Variants of a minibinder against glyoxalase

Glyoxalase target sequence: MLRPMHFDLMARDPARAIAFYKAAFGWTVEKWDGPFDYYMITTGAPGEPGIDGGLSPSTSETLETNLTLGVLSLEEAMATVTAAGGTIVRDIQTIPGVGRMVTCKDTEGNSFGLMEEPKPDKGVELGEHSGV

Starting binder sequence: SMSELMVLMLTYLIEDLEQDPSPLAKKLLKQAKKLRGEVEQAIDDGLPDDPAVIAEHKKKMNKIMGELPPDHAQVMGLHIRSAKNQ

Structure prediction before any mutation:
């Protein structure tokens, strides 16, 4: 499905931004328990139309909102982007056992991400260890 | 451990920054490599879970992350999302 599935916000004052989205739209925000600050945003109930996102603290002069598109084949989507006049900004980044992602730019210079998630039925269930 | 996760996230960041020749990316790359070395040393020294060591490393990591250009920050957000969806 070639649709936005995630958004990333930036904020100079994360607490103020989080308070805004909670008050205006009732979004739920959870701080990632990781090695740097990042906030995970839930915008609706499971199954409700819409997408979830994240928020990064930033001191950058430029704040952007970036979309990530879900794809079935990263290589095919990259070829489609390039054929339409877009740019693959950096090479595929693979996370073993998790998925693959790449950063692109459209013809106007807007950045966006592509994400290929693992297929549920990869050889794990059929080919690799069916026998012992 | 938090320190092993930090090394992993720094490795992703370094790989991403190495592809960007801009002066800002080169500055942040040097800082990221230095921090990764410090975290790896703490692991080798048997201190990967010391709260004071973690807090100091998180402070340095947050400074680097906060200075990232938007498209690099997005890449790091994608790594977090992918890890969470495991």
């Amino acid at each position: 499905m070639l649709r936005p599935m995630h958004f990333d916000l930036m904020a100079r004052d994360p607490a103020r931004a989080i308070a805004f989205y909670k008050a205006a739209f009732g979004w739920t925000v959870e701080k990632w328990d990781g090695p740097f600050d990042y906030y995970m945003i839930t915008t609706g109930a499971p199954g409700e139309p819409g997408i979830d996102g994240g928020l990064s603290p930033s001191t950058s002069e430029t704040l952007e909102t970036n979309l990530t598109l879900g794809v079935l084949s990263l290589e095919e989507a990259m070829a489609t982007v390039t054929a339409a006049g877009g740019t693959i900004v950096r090479d595929i980044q693979t996370i073993p056992g998790v998925g693959r992602m790449v950063t692109c730019k459209d013809t106007e210079g807007n950045s966006f991400g592509l994400m290929e998630e693992p297929k549920p039925d990869k050889g794990v269930e059929l080919g690799e260890h069916s026998g012992v | 451990s938090m320190s092993e996760l930090m090394v992993l996230m720094l490795t992703y960041l370094i790989e991403d920054l190495e592809q960007d020749p801009s002066p800002l990316a080169k500055k942040l790359l040097k800082q990221a490599k230095k921090l990764r070395g410090e975290v790896e040393q703490a692991i080798d020294d048997g201190l990967p879970d010391d709260p004071a060591v973690i807090a100091e490393h998180k402070k340095k990591m947050n400074k680097i992350m906060g200075e990232l250009p938007p498209d690099h920050a997005q890449v790091m957000g994608l790594h977090i999302r992918s890890a969470k969806n495991q």

All structures and binding changes described here were predicted by computation, and none was measured.

The first candidate carried K58→L in the binder's third helix, and its predicted binding was about the same as the starting design's. The lysine had hydrogen-bonded to the backbone of target G34 and rested against P35. Leucine kept only the contact with the proline, which suggested that the hydrogen bond was worth little. The starting design remained the current lead.

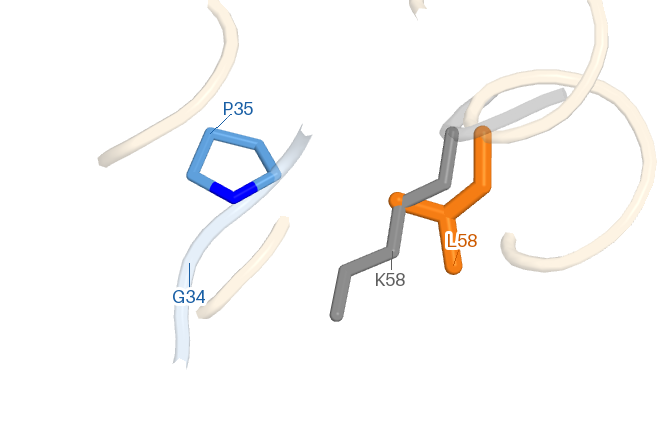
K58→L beside target G34 and P35, with the old side chain in gray, the new one in orange and target residues in blue. Only one of the repeated predictions is pictured each time, with dashes for its possible hydrogen bonds; only those that persist from model to model count as bonds in the text.

G77→L, in the fourth helix, also left predicted binding essentially unchanged. Glycine had only grazed target D8 and Y38, whereas leucine lay against both and reached S56. However, binder L5 and M9 lost contact with target W32, and binder M76 with target F36, so the gain may have been offset elsewhere.

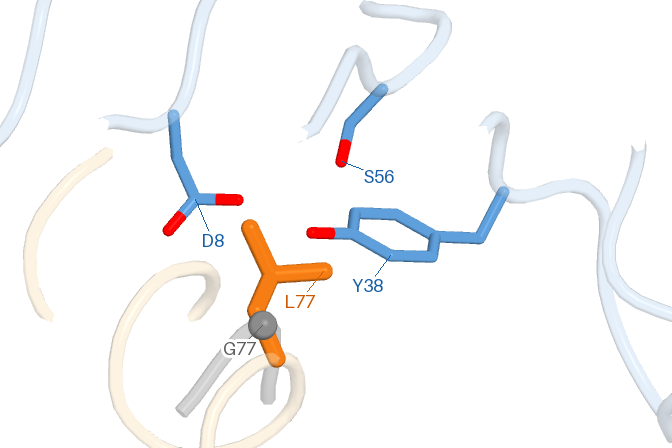
G77→L with target D8, Y38 and S56.

Pairing E67→L in the third helix with H72→W in the fourth made predicted binding weaker. Position 67 stayed at the fringe of target T59, and tryptophan leaned on target R90 as histidine had. The contacts did not explain the decline, and neither mutation could be blamed alone.

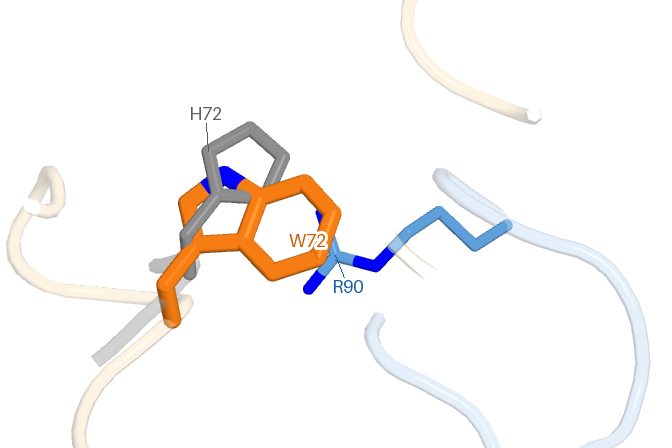
H72→W next to target R90.

The next candidate combined D16→T in the first helix with A83→L in the fourth, with no appreciable change in predicted binding. The aspartate had formed a salt bridge with target R90 and a hydrogen bond to Q93; threonine offered just a hydrogen bond to R90. Position 83 remained peripheral, brushing target W32 instead of V98. The charge at 16 therefore seemed dispensable here.

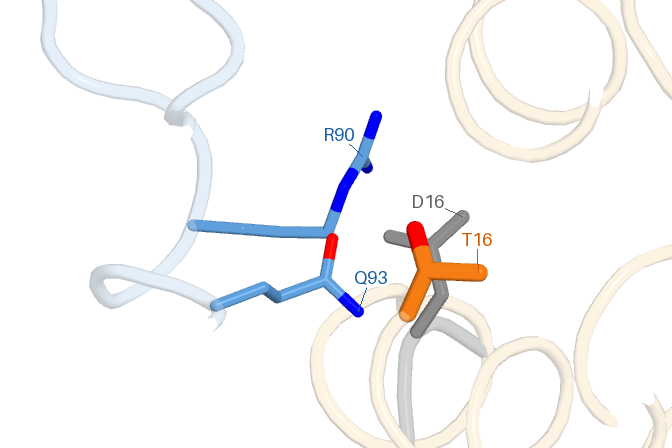
D16→T with target R90 and Q93.

With D71→E in the fourth helix, predicted binding stayed level. D71 had engaged target R90 through a salt bridge and a backbone hydrogen bond, while the longer glutamate made only glancing contact with R90, T103 and S111. Exposed ion pairs often contribute little because water competes for both partners, which may have applied here.

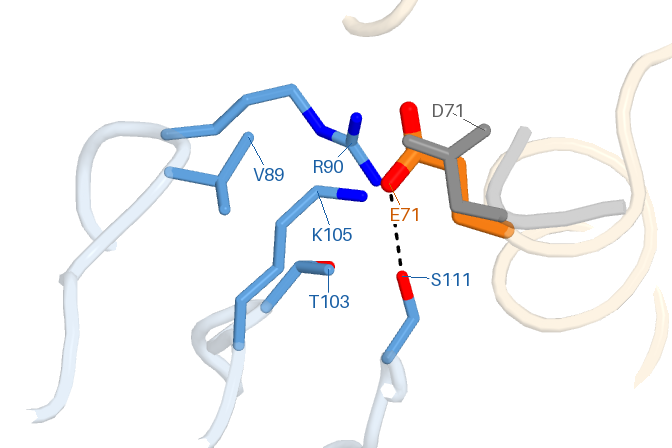
D71→E among target V89, R90, T103, K105 and S111.

N62→H, in the third helix, made little difference to predicted binding. Asparagine had sat against target F36 and D37 and hydrogen-bonded to the D37 backbone, whereas histidine hardly reached D37. Binder R81 picked up a hydrogen bond to the backbone of target G53, possibly making up for the loss.

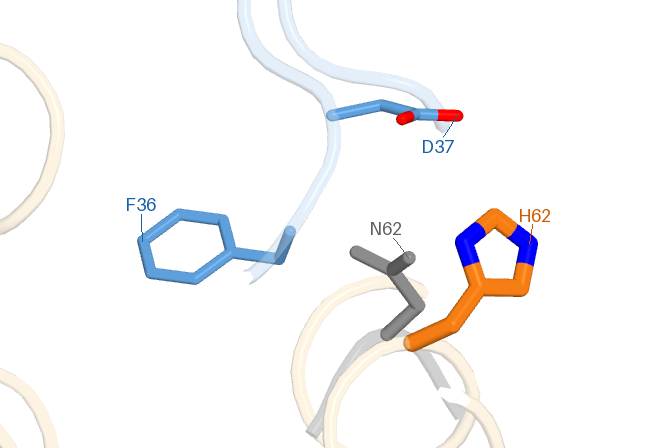
N62→H beside target F36 and D37.

The candidate with H72→V was predicted to bind about as well as the current lead. The short, branched valine gave up most of the contact that histidine had made with target R90, so a ring against that arginine did not appear necessary.

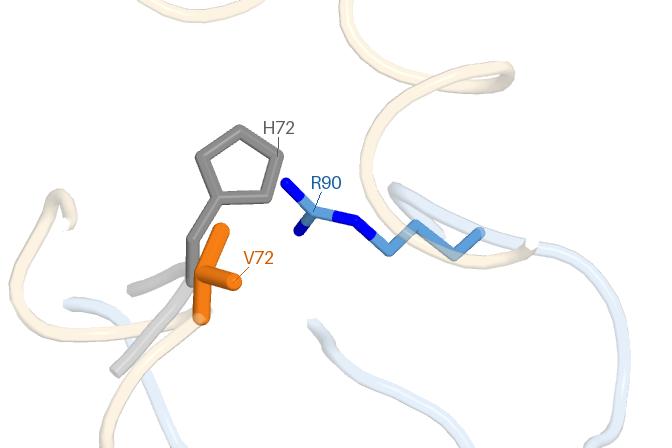
H72→V next to target R90.

L5→V in the first helix and V75→L in the fourth together left predicted binding where it was. Valine at 5 still reached target W32 and P35. Leucine at 75 settled against target Q93 and M101, which valine had only skimmed, but the pair showed no net benefit from the closer fit.

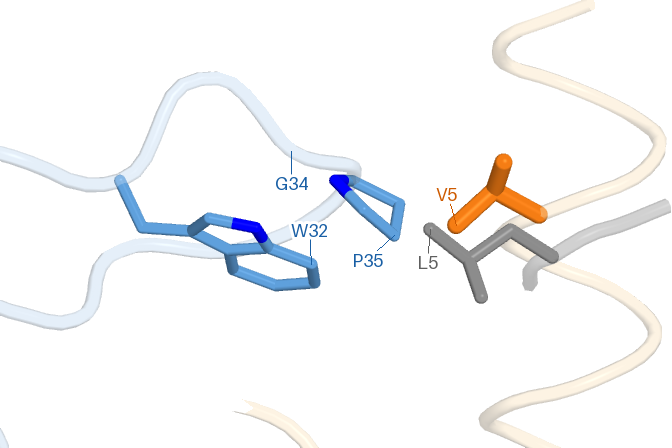
L5→V with target W32, G34 and P35.

Two first-helix mutations, D16→E and Q19→N, gave similar predicted binding again. Glutamate preserved the salt bridge to target R90 but not the hydrogen bond to Q93. The shorter asparagine stayed against R90 and no longer bonded to the backbone of target D91. This polar edge seemed tolerant of changes in side-chain length.

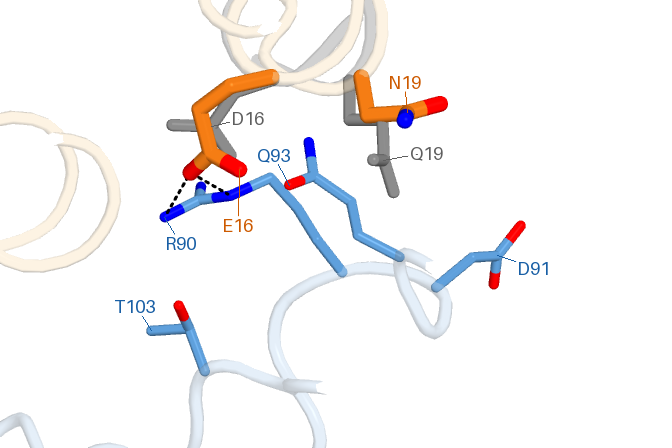
D16→E and Q19→N with target R90, D91, Q93 and T103.

Predicted binding was neither stronger nor weaker with D71→W. The indole lay against target R90 and T103, replacing the salt bridge and backbone hydrogen bond to R90. Since aspartate, glutamate and tryptophan all fared alike, position 71 appeared undemanding. None of the mutations so far was carried forward.

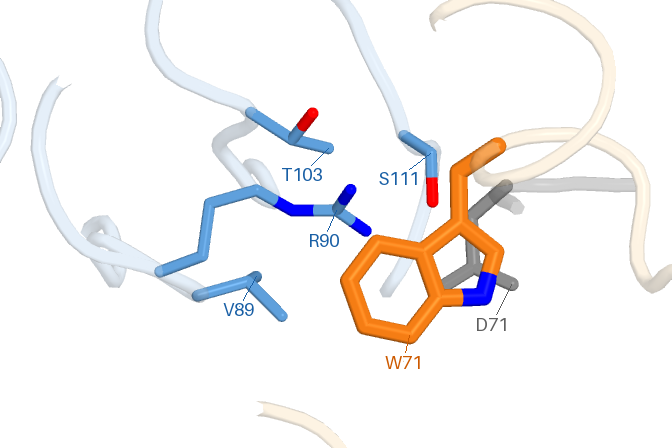
D71→W among target V89, R90, T103 and S111.

L78→Y and N85→R, both in the fourth helix, made predicted binding stronger. Leucine had contacted target T68, M101 and M115. Tyrosine kept those partners, added H6, I95 and V132, and hydrogen-bonded to H6 and T68, as suits an aromatic ring with a polar tip in a site of mixed character. At 85, where asparagine had no lasting contact, arginine lay along target V98 and bonded to the G97 backbone. Binder Q74 also gained a hydrogen bond to target D8. This candidate alone could not apportion the credit, and it became the current lead with both mutations.

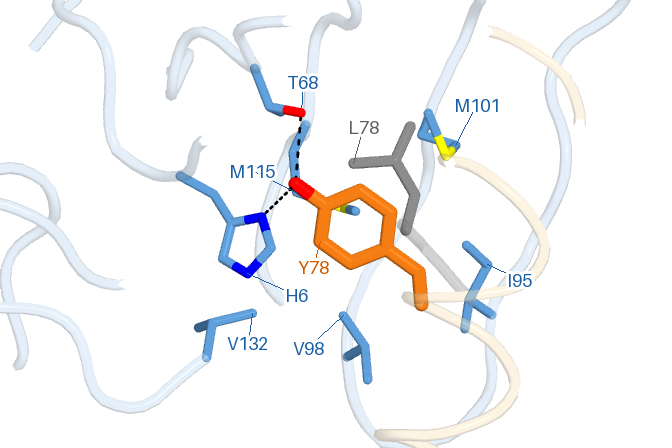
L78→Y surrounded by target H6, T68, I95, V98, M101, M115 and V132.

G77→L was then made in the new current lead, and predicted binding was weaker. Where glycine had just brushed target Y38, leucine pressed against both Y38 and D8, and binder Q74 lost its hydrogen bond to D8. The same mutation had been neutral in the starting design, so the cost probably came from disturbing the arrangement that had formed around Q74 and Y78.

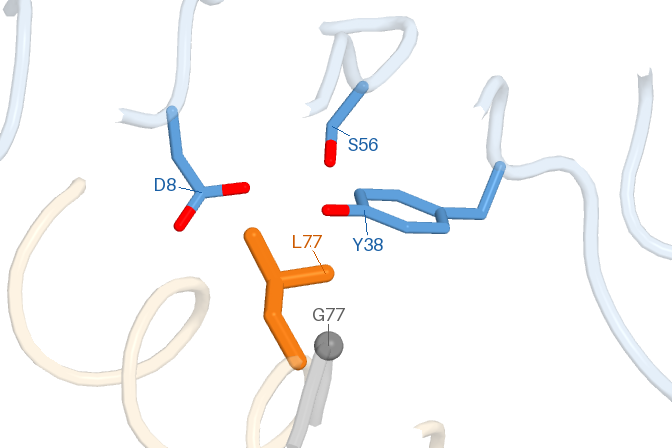
G77→L with target D8, Y38 and S56.

R85→A had no notable effect on predicted binding. Alanine lost both the hydrogen bond to the target G97 backbone and the contact with V98, with no changes elsewhere. That pointed to Y78 as the main source of the earlier gain, although the current lead kept R85.

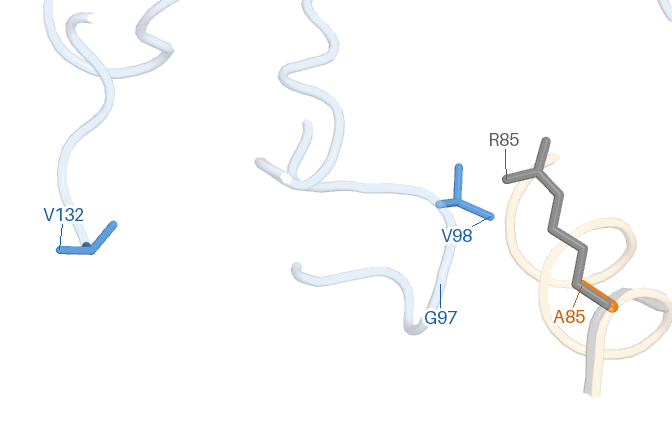
R85→A near target G97, V98 and V132.

In the first helix, Y12→F left predicted binding much as before. The tyrosine was by then only marginally in touch with target P96, and phenylalanine had no persistent target contact, so the hydroxyl apparently had little to do at the interface.

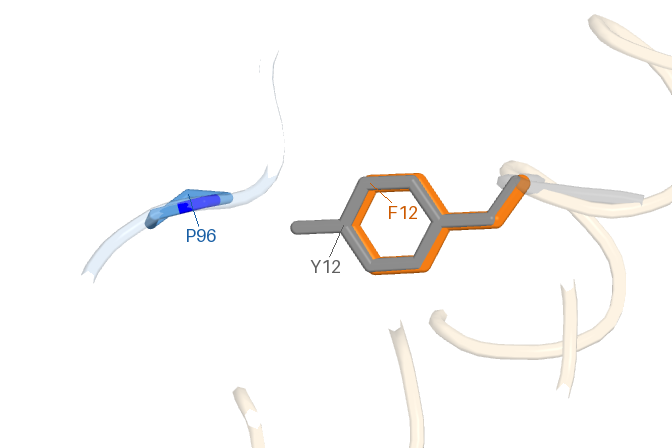
Y12→F near target P96.

A candidate combining M2→Q in the first helix with Y78→G had weaker predicted binding. Glutamine loosened the contact that methionine had made with target G34 and P35. Glycine gave up the tyrosine's hydrogen bonds to target H6 and T68 and nearly all its packing, and binder Q74 lost its bonds to target D8 and the N66 backbone. Emptying the tyrosine's site was a plausible cause, but a contribution from M2→Q could not be excluded.

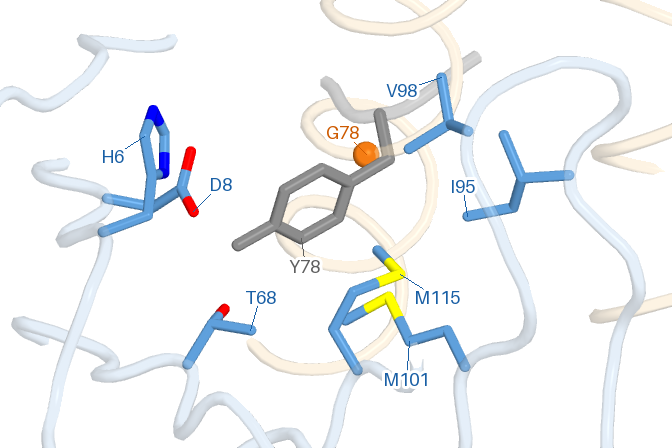
Y78→G with target H6, D8, T68, I95, V98, M101 and M115.

P70→G, at the beginning of the fourth helix, gave stronger predicted binding. Proline had rested on target M10 and E64; glycine instead made a backbone hydrogen bond to E64. Proline lacks an amide hydrogen, so replacing it may have supplied a donor for the carboxylate, along with the flexibility to reach it. The gain came even though binder D71 now lay near the like-charged E64. G70 joined Y78 and R85 in the current lead.

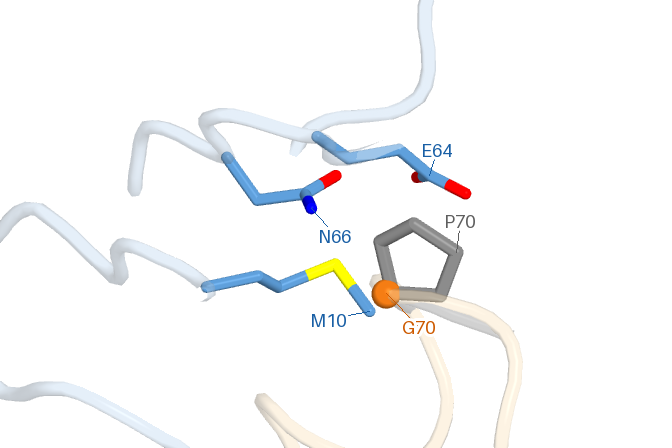
P70→G with target M10, E64 and N66.

M61→F and G66→A, both in the third helix, produced no clear shift in predicted binding. Phenylalanine kept the methionine's contact with target F36 and added P35. Alanine preserved the glycine's backbone hydrogen bonds to target S58 and T59 and also packed against them. The added contacts brought no evident advantage, and neither mutation was kept.

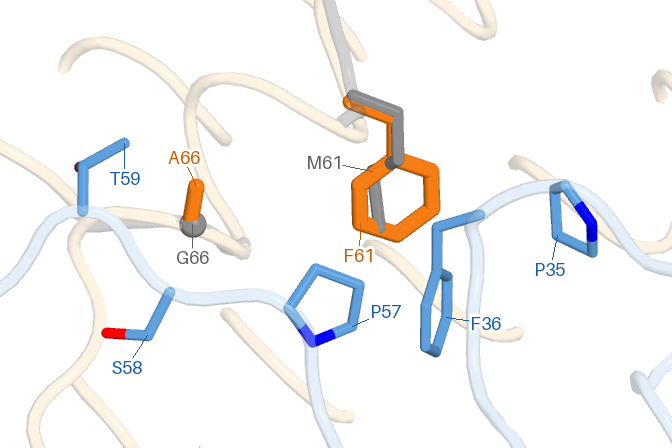
G66→A and M61→F with target P35, F36, P57, S58 and T59.

With I80→A in the fourth helix, predicted binding became stronger. Isoleucine had contacted target W32, F36 and Y38, and alanine retained W32 and Y38. Elsewhere, binder M9 regained target P35, binder N62 added a hydrogen bond to target D37, and binder D71 was no longer close to target E64, though binder L5 lost target W32. The smaller residue may have let the binder seat more comfortably against the aromatic loop, and alanine also favors a helix more than isoleucine does. The mutation was kept.

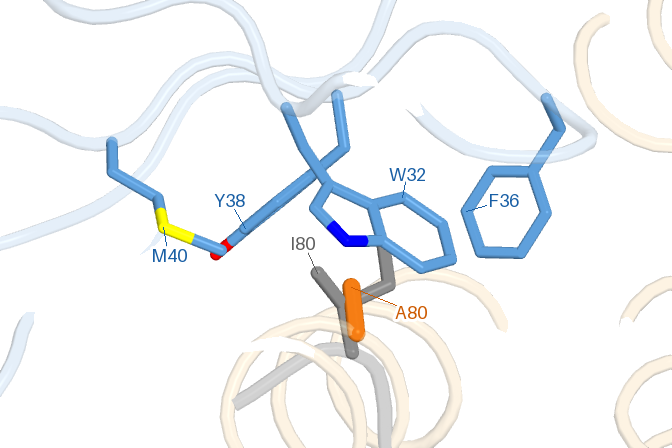
I80→A with target W32, F36, Y38 and M40.

That last candidate, carrying P70→G, L78→Y, I80→A and N85→R, was the best overall, with a confidently modelled interface and far stronger predicted binding than the starting design.

Final binder sequence: SMSELMVLMLTYLIEDLEQDPSPLAKKLLKQAKKLRGEVEQAIDDGLPDDPAVIAEHKKKMNKIMGELPGDHAQVMGYHARSAKRQ

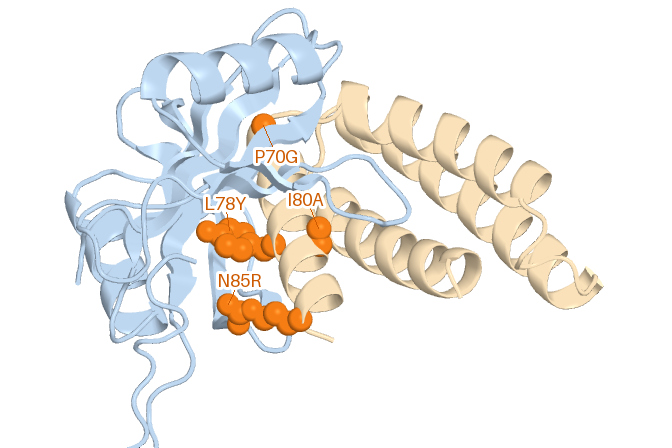
The final complex, with the target in pale blue, the binder in pale orange and the side chains that differ from the start as orange spheres.

Taken together, the predictions favored a binder whose fourth helix fitted closely against the target's strands. At binder position 78 they favored tyrosine, with its ring against target I95, M101 and M115 and hydrogen bonds to H6 and T68. They preferred small residues at two other positions: glycine at 70, whose backbone bonded to target E64, and alanine at 80, beside target W32 and Y38. Polar residues completed this face in the final model, with binder Q74 bonding to target D8, N66 and T68, binder R81 to target H6 and G53, and binder K84 pairing with target E30, though these three were never mutated. The target's W32, P35 and F36 were covered by hydrophobic side chains at binder positions 2, 5, 6, 9, 61, 65 and 76.

The predictions were largely indifferent to the substitutions tried at binder positions 12, 58, 62 and 85, and to most of those around target R90. They disfavored leucine at 77 once Y78 and R85 were present, the combination of M2→Q with Y78→G, and the combination of E67→L with H72→W. Extra bulk alone was not rewarded: the favored design had one large, hydrogen-bonding ring at 78, with small residues at 70, 77 and 80.